The target is a bacterial alpha/beta hydrolase.

Target sequence: MSEPNEVYEAILGQLKNSRSRKSLEALHAVCKEHHESGSVDFRISTIAKLGASRGAPSEQTIRNKTGEHYRAVIEAWQALGDQKKKAIKAQTTPSGEYDWVDEVSNKTHRFLILDLISKVRKLRAENKRFASIKKLEIDYRAGAEDKSESRLPSLLSHEIDALRDAISEESLKLKGWTKTERGSIKDQNGKVVLRNGFVDALEKALSIGND

Starting binder sequence: NSSNMSPAEKAGTLAGLQAMHDQLTAAIRSLERIQRNLAGTDLYALRRMGQNILDNAQETRREVERLMRTEAS

In silico complex, binder last:
Amino acid sequence: MSEPNEVYEAILGQLKNSRSRKSLEALHAVCKEHHESGSVDFRISTIAKLGASRGAPSEQTIRNKTGEHYRAVIEAWQALGDQKKKAIKAQTTPSGEYDWVDEVSNKTHRFLILDLISKVRKLRAENKRFASIKKLEIDYRAGAEDKSESRLPSLLSHEIDALRDAISEESLKLKGWTKTERGSIKDQNGKVVLRNGFVDALEKALSIGND
Amino acid sequence: NSSNMSPAEKAGTLAGLQAMHDQLTAAIRSLERIQRNLAGTDLYALRRMGQNILDNAQETRREVERLMRTEAS
């Protein structure tokens, strides 16, 4: 099952309008045939031209604001075409890594080995994407808060640890502070240094019982 | 089938398969390290993605091992 087919099926399942569903189906079929013919060019103008007599949407329809589902399918096929372009480029750049497969005379073994090579290449691509996504997620959490477009920022692990440490029994003992029955914190002279409710509110905010 | 290949062809094929096995083993070790570093974090989607890749790499390595056994016989 290819990634473009998964994108197509997901979008098709979301469309309610039968005309939109039919045009998406035609568009997908055009893209699939274009891919199978060996092409790696999935520009909107190219696909629209190929689908003009087959019920696929026009170029203008694909480019309209409401045509985002058509563009998503085309982009999935373009991504597959880009992978094929890279594979062709790798073939023209000698690697030597899998040249030994050409020497395998047993057709059954050769077929199985070629299948394994395809899986290794897919794993390499997935691992590369995983490494990029991991870096982006970690950089986002370590970097800046995005309070202009999204939700309130959440606390980082070291910030949570620091807050827990501040109200820990060990830290209070070090300062000579005690927690009262009402939840306030008093110093050694009986002066309230943290009001009633502070500790409870902090514990609720920290969600100490993680998943 | 197995009678079609000379000892030299079998040795070369096994060497190629061993190289693939070594590559997969190195990738698996790297992924295991990454998953240990992500353990305990709230990056659940990323942890799941890494686990799926690791599982697939382990399955692929088992397939290479099976073919190596077939080639050796």

All structures and outcomes here are computed predictions, not laboratory measurements.

The first design changes binder threonine 13 to isoleucine and tyrosine 44 to asparagine. Thr13, in helix 1, grazes the target's Trp100, Val104 and Ile113, while Tyr44, in helix 2, has no consistent partner. The modelled interface deteriorates, so the starting binder remains the working design. No reliable binding arrangement emerges, and neither substitution can be blamed alone.

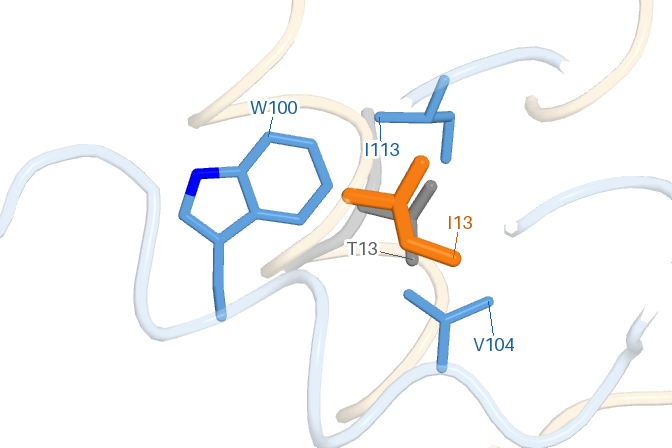
Threonine 13 to isoleucine, with the old side chain gray, the new one orange, and target Trp100, Val104 and Ile113 blue. Dashes in these pictures mark polar contacts in a single prediction; only those that persist from model to model count as bonds in the text.

Changing methionine 5 to isoleucine alters a binder loop residue that rests on target Asn106. Predicted affinity is about the same. Ile5 only brushes target Ser105 and Asn106, and contacts gained elsewhere may make up for the looser fit.

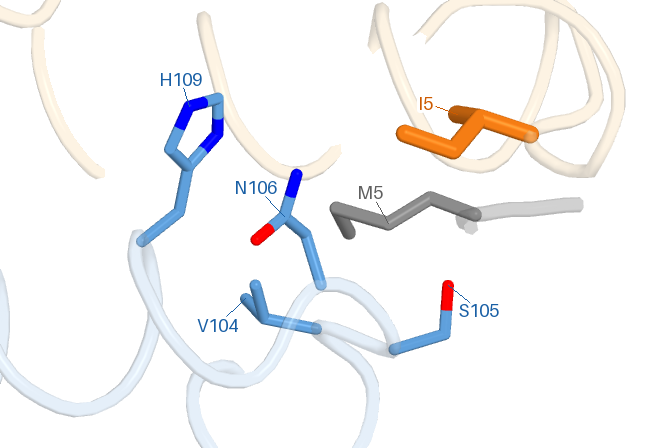
Methionine 5 to isoleucine, near target Ser105 and Asn106.

In helix 2, the substitution of leucine 67 to tryptophan replaces a side chain nestled against target Leu112 and Ile113. This design comes out behind in the prediction. It cannot be placed reliably on the target, perhaps because the indole ring is too bulky for the site.

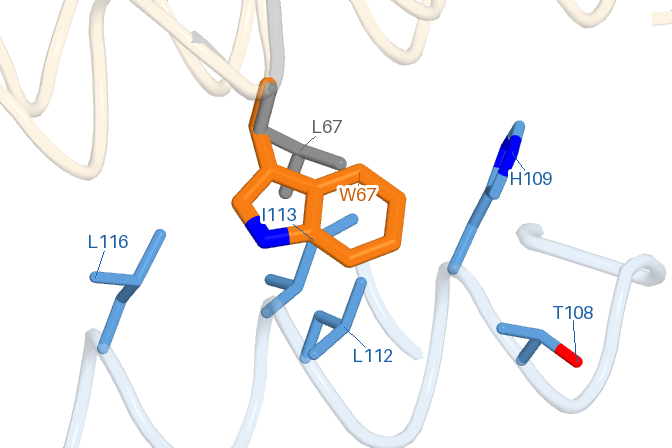
Leucine 67 to tryptophan, overlaid on the earlier pose beside target Leu112 and Ile113.

The next design pairs leucine 46 to methionine with glutamate 71 to lysine, both in helix 2. Leu46 lies against target Phe130, Ile133 and Lys134, and Glu71 hydrogen-bonds to target His109. Predicted affinity is lower. With the binding geometry uncertain, the cause could be the more flexible methionine, the charge reversal or both.

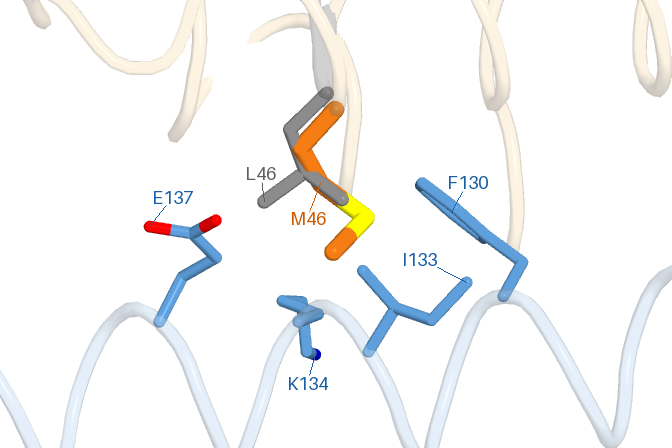
Leucine 46 to methionine, overlaid on the earlier pose beside target Phe130, Ile133 and Lys134.

Changing leucine 67 to lysine revisits the contact with target Leu112 and Ile113. The substitution is expected to reduce affinity, and it yields no dependable pose. A charge probably suits this hydrophobic patch poorly; taken with the tryptophan result, this suggests a preference for a medium-sized nonpolar residue.

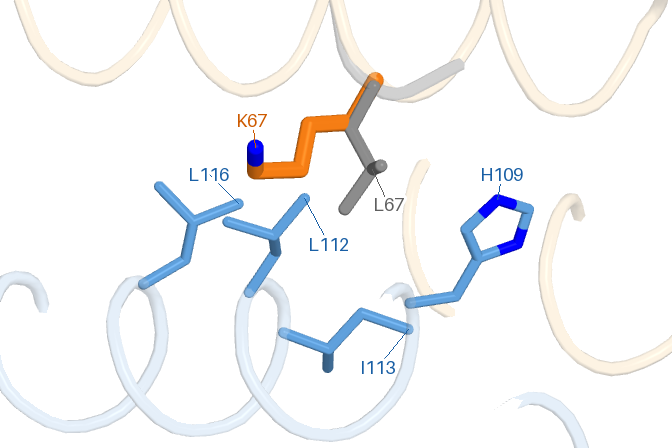
Leucine 67 to lysine, overlaid on the earlier pose beside target Leu112 and Ile113.

In helix 1, glutamine 23 to glutamate replaces an amide that hydrogen-bonds to target Glu97 and Arg124. The modelled interface improves, and this becomes the working design. Glu23 forms a salt bridge with Arg124 but sits near the similarly charged Glu97, while binder Leu67 gains contact with target His109. Given these competing charge effects, the salt bridge may not be what explains the gain.

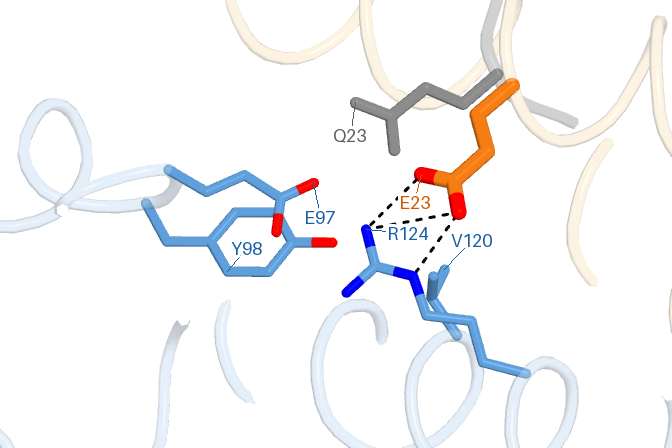
Glutamine 23 to glutamate, near target Glu97 and Arg124.

Further along helix 1, isoleucine 34 to serine removes a hydrophobic side chain that leans on target Phe130. Predicted affinity is higher, and Ser34 joins Glu23 in the working design. The serine hydrogen-bonds to target Lys134, suggesting that a small polar group suits this edge of the hydrophobic patch.

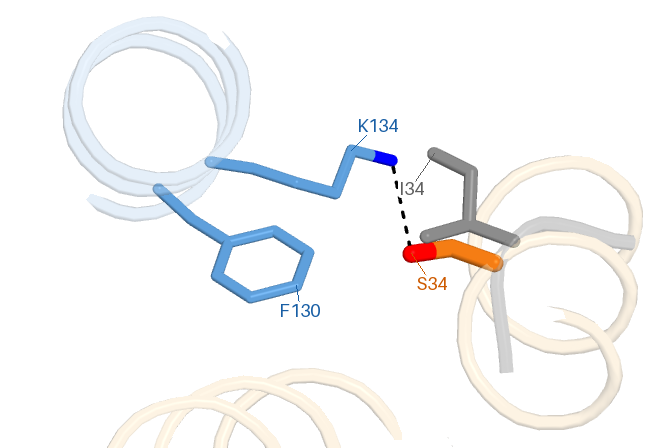
Isoleucine 34 to serine, near target Phe130 and Lys134.

Another helix 1 design changes methionine 20 to glutamate, where Met20 sits against target Leu116 and Ile117. It comes out far behind in the prediction. Glu20 lies near the negative charge of target Glu97, and binder Leu24 and Ala57 lose their packing on target Val120 and Leu123, respectively. Repulsion and lost hydrophobic contact probably both contribute.

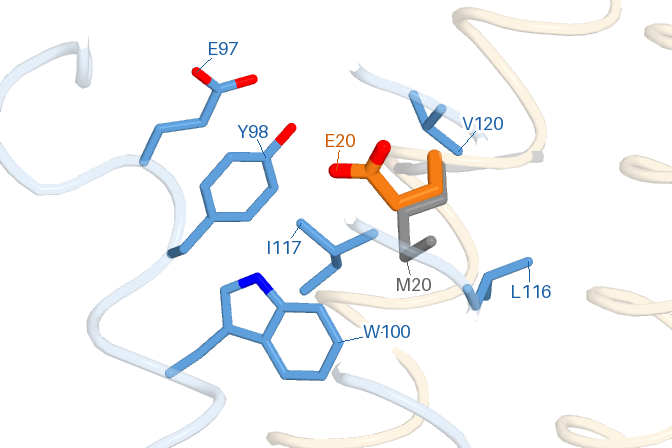
Methionine 20 to glutamate, near target Glu97, Leu116 and Ile117.

The substitution of asparagine 56 to methionine affects a helix 2 residue that just reaches target Leu123 and Glu126. The design finishes level in the prediction and is not kept. Met56 does settle against Leu123, but the extra contact apparently adds little where binder Ala57 and Thr60 already pack.

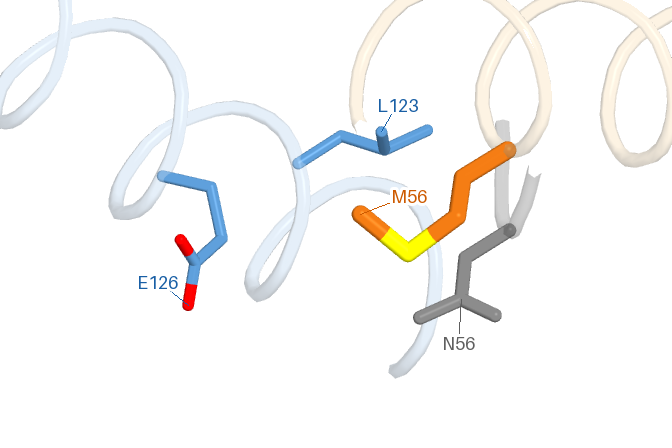
Asparagine 56 to methionine, near target Leu123 and Glu126.

Changing glutamate 23 to alanine removes the binder's charge beside target Arg124 and Glu97. Predicted affinity is essentially unchanged, and Glu23 stays. Ala23 makes only faint contact with Arg124, so the salt bridge seems dispensable, possibly because the repulsion from Glu97 disappears with it.

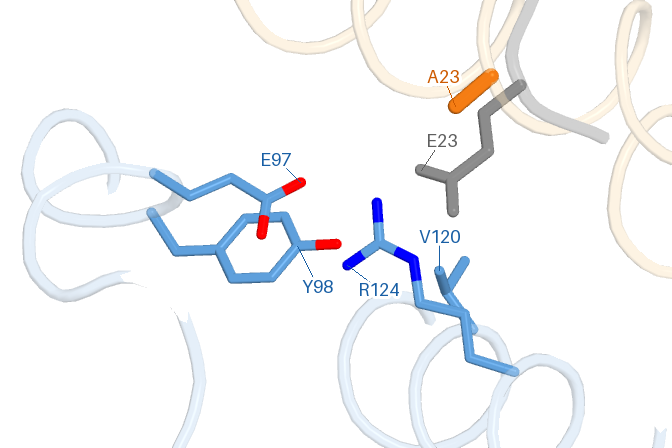
Glutamate 23 to alanine, near target Glu97 and Arg124.

The next design combines glutamate 23 to arginine with glycine 50 to isoleucine. Glu23 pairs with target Arg124, and Gly50, in helix 2, skims target Phe130. The modelled interface deteriorates sharply, leaving no trustworthy pose. Arg23 might repel Arg124, or Ile50 might crowd Phe130, but the two effects cannot be separated.

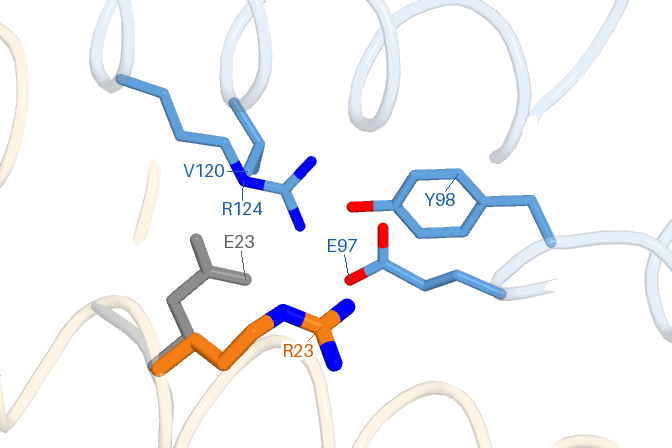
Glutamate 23 to arginine, overlaid on the earlier pose beside target Glu97 and Arg124.

In helix 1, glycine 16 to phenylalanine adds a ring where the binder hardly meets target Trp100. Predicted affinity is much lower. Phe16 contacts target Tyr98, Trp100, Ile113 and Ile117, yet binder Met5 loses its packing on target Asn106, as does binder Glu63 on target Leu116. The ring may act as a wedge that shifts the binder.

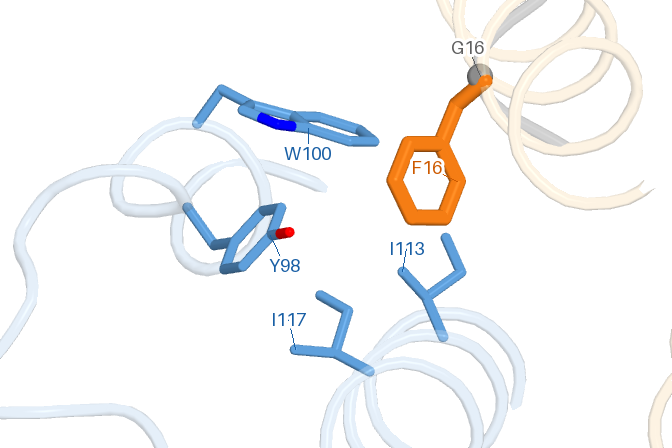
Glycine 16 to phenylalanine near target Tyr98, Trp100, Ile113 and Ile117, with the old binder overlaid on the new pose.

Two helix 1 substitutions come together in leucine 17 to glycine and leucine 38 to alanine. Leu17 lightly touches target Trp100 and Ile113, as Leu38 does target Phe130 and Lys134. The pair is expected to reduce affinity greatly, and the binder's placement becomes uncertain. Glycine may destabilize the helix, and losing either leucine could weaken the binder's own core.

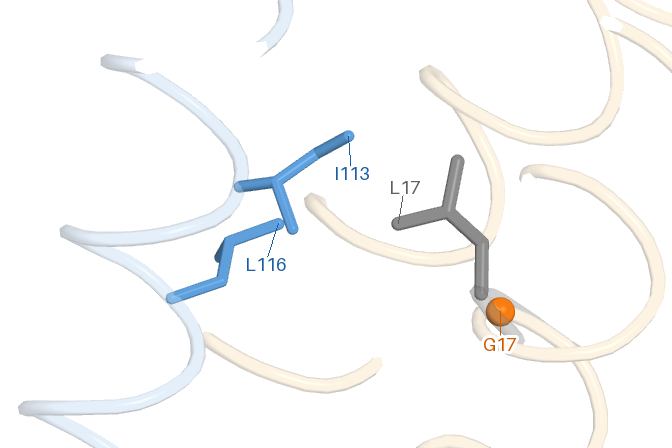
Leucine 17 to glycine, near target Ile113 and Leu116.

Changing threonine 13 to tryptophan enlarges the binder residue that grazes target Trp100, Val104 and Ile113. The design falls far behind in the prediction. Trp13 presses against all three, but packing is lost between binder Met5, Leu67 and Glu71 and target Asn106, Ile113 and His109, respectively. Bulk here seems to displace neighboring contacts.

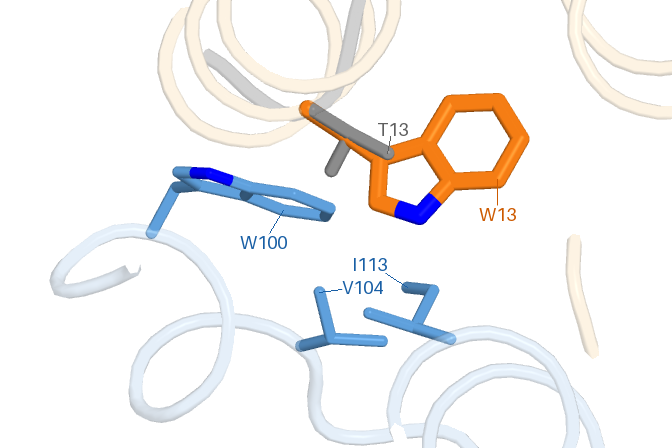
Threonine 13 to tryptophan near target Trp100, Val104 and Ile113, with the old binder overlaid on the new pose.

In the binder's opening loop, asparagine 4 to phenylalanine alters a residue with no lasting target contact. The modelled interface holds steady, and the working design stays as it is. Phe4 only brushes target Ser105, while the backbone of binder Ser2 gains a hydrogen bond to target Asn106. Both contacts are probably too peripheral to matter.

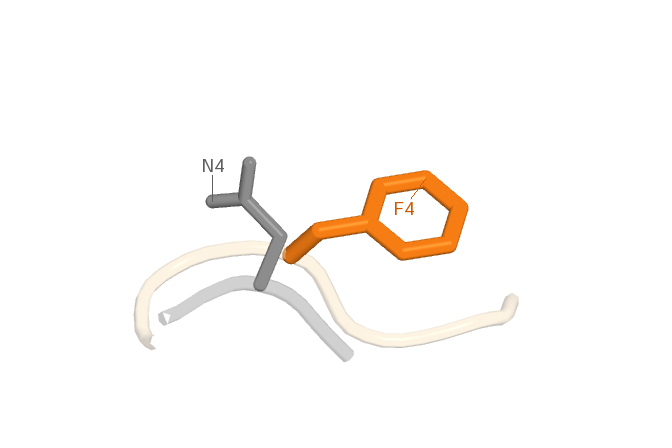
Asparagine 4 to phenylalanine, with no target residue close enough to show.

Another design joins leucine 43 to tyrosine with glutamate 63 to aspartate. Leu43, in the loop between the helices, rests on target Glu137 and Arg141. Glu63, in helix 2, touches target Leu116 and forms a salt bridge with target Lys119, close to the negatively charged Asp115. Predicted affinity hardly moves, and neither substitution is kept. Tyr43 adds contact with target Ile138, while Asp63 keeps both partners and lies farther from Asp115. Preserving the main contacts may explain the tie.

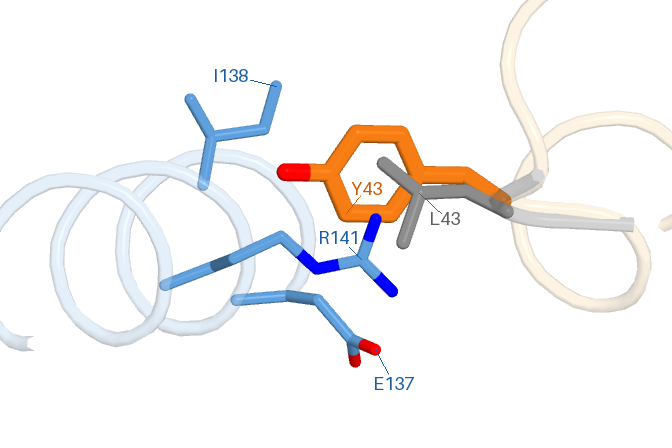
Leucine 43 to tyrosine, near target Glu137, Ile138 and Arg141.

The substitution of methionine 5 to serine shortens the loop side chain lying on target Asn106. This design draws level in the prediction, so Met5 stays. Ser5 scarcely reaches target Ser105, and binder Glu71 loses its packing on target His109. As with isoleucine, the methionine's contact appears unnecessary.

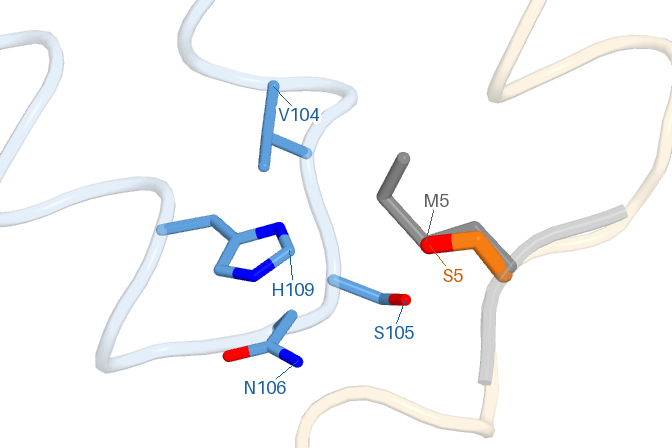
Methionine 5 to serine, near target Ser105 and Asn106.

The next design changes alanine 27 to methionine and glutamate 71 to isoleucine. Ala27, in helix 1, just touches target Asn127, while Glu71 lies against target His109 and hydrogen-bonds to it. The pair comes out ahead in the prediction and enters the working design. Met27 stretches across target Leu123, Arg124 and Asn127, and Ile71 rests on His109 without the hydrogen bond. Binder Met49 also gains contact with target Val7, while binder Met5 loses its packing on target Asn106. Met27 may fill spare room, but neither substitution can be credited alone.

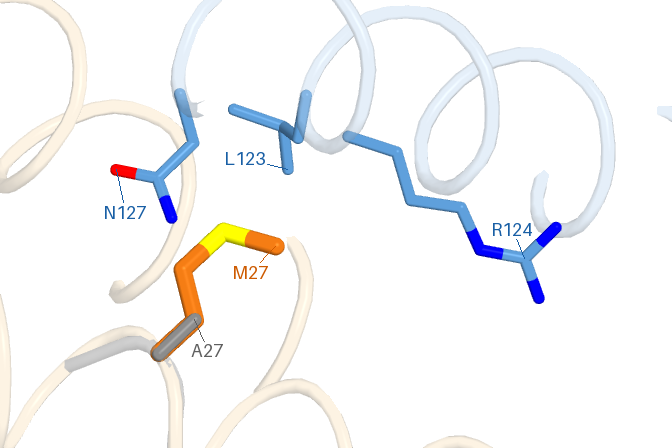
Alanine 27 to methionine near target Leu123, Arg124 and Asn127, with the old binder overlaid on the new pose.

This working design is the best overall, with a confidently modelled interface and much higher predicted affinity than the start. It carries glutamine 23 to glutamate, alanine 27 to methionine, isoleucine 34 to serine and glutamate 71 to isoleucine.

Final binder sequence: NSSNMSPAEKAGTLAGLQAMHDELTAMIRSLERSQRNLAGTDLYALRRMGQNILDNAQETRREVERLMRTIAS

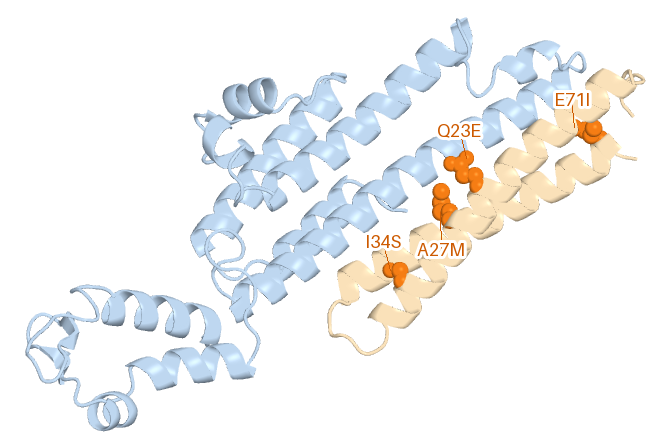
The final complex, with the target pale blue, the binder pale orange and the substituted side chains as orange spheres.

The predictions favor two binder helices laying nonpolar side chains along the target's helical surface. Binder Met20 covers target Leu116 and Ile117, and binder Leu67 covers target Leu112 and Ile113; both sites appear to want moderate size and no charge. Binder Leu31, Leu46, Met49 and Ile53 surround target Phe130, though none is tested alone.

A small hydrogen-bonding residue is favored at binder position 34, facing target Lys134, as is the combination of methionine at 27 and isoleucine at 71. Position 23 does about equally well with glutamate or alanine, and loop positions 4 and 5 tolerate the substitutions tried.

The predictions disfavor large rings at binder positions 13, 16 and 67, glutamate at 20 and lysine at 67. They also weigh heavily against pairing Arg23 with Ile50, or trimming Leu17 and Leu38 together. Near target Trp100, keeping positions 13 and 16 small appears to matter more than adding contacts.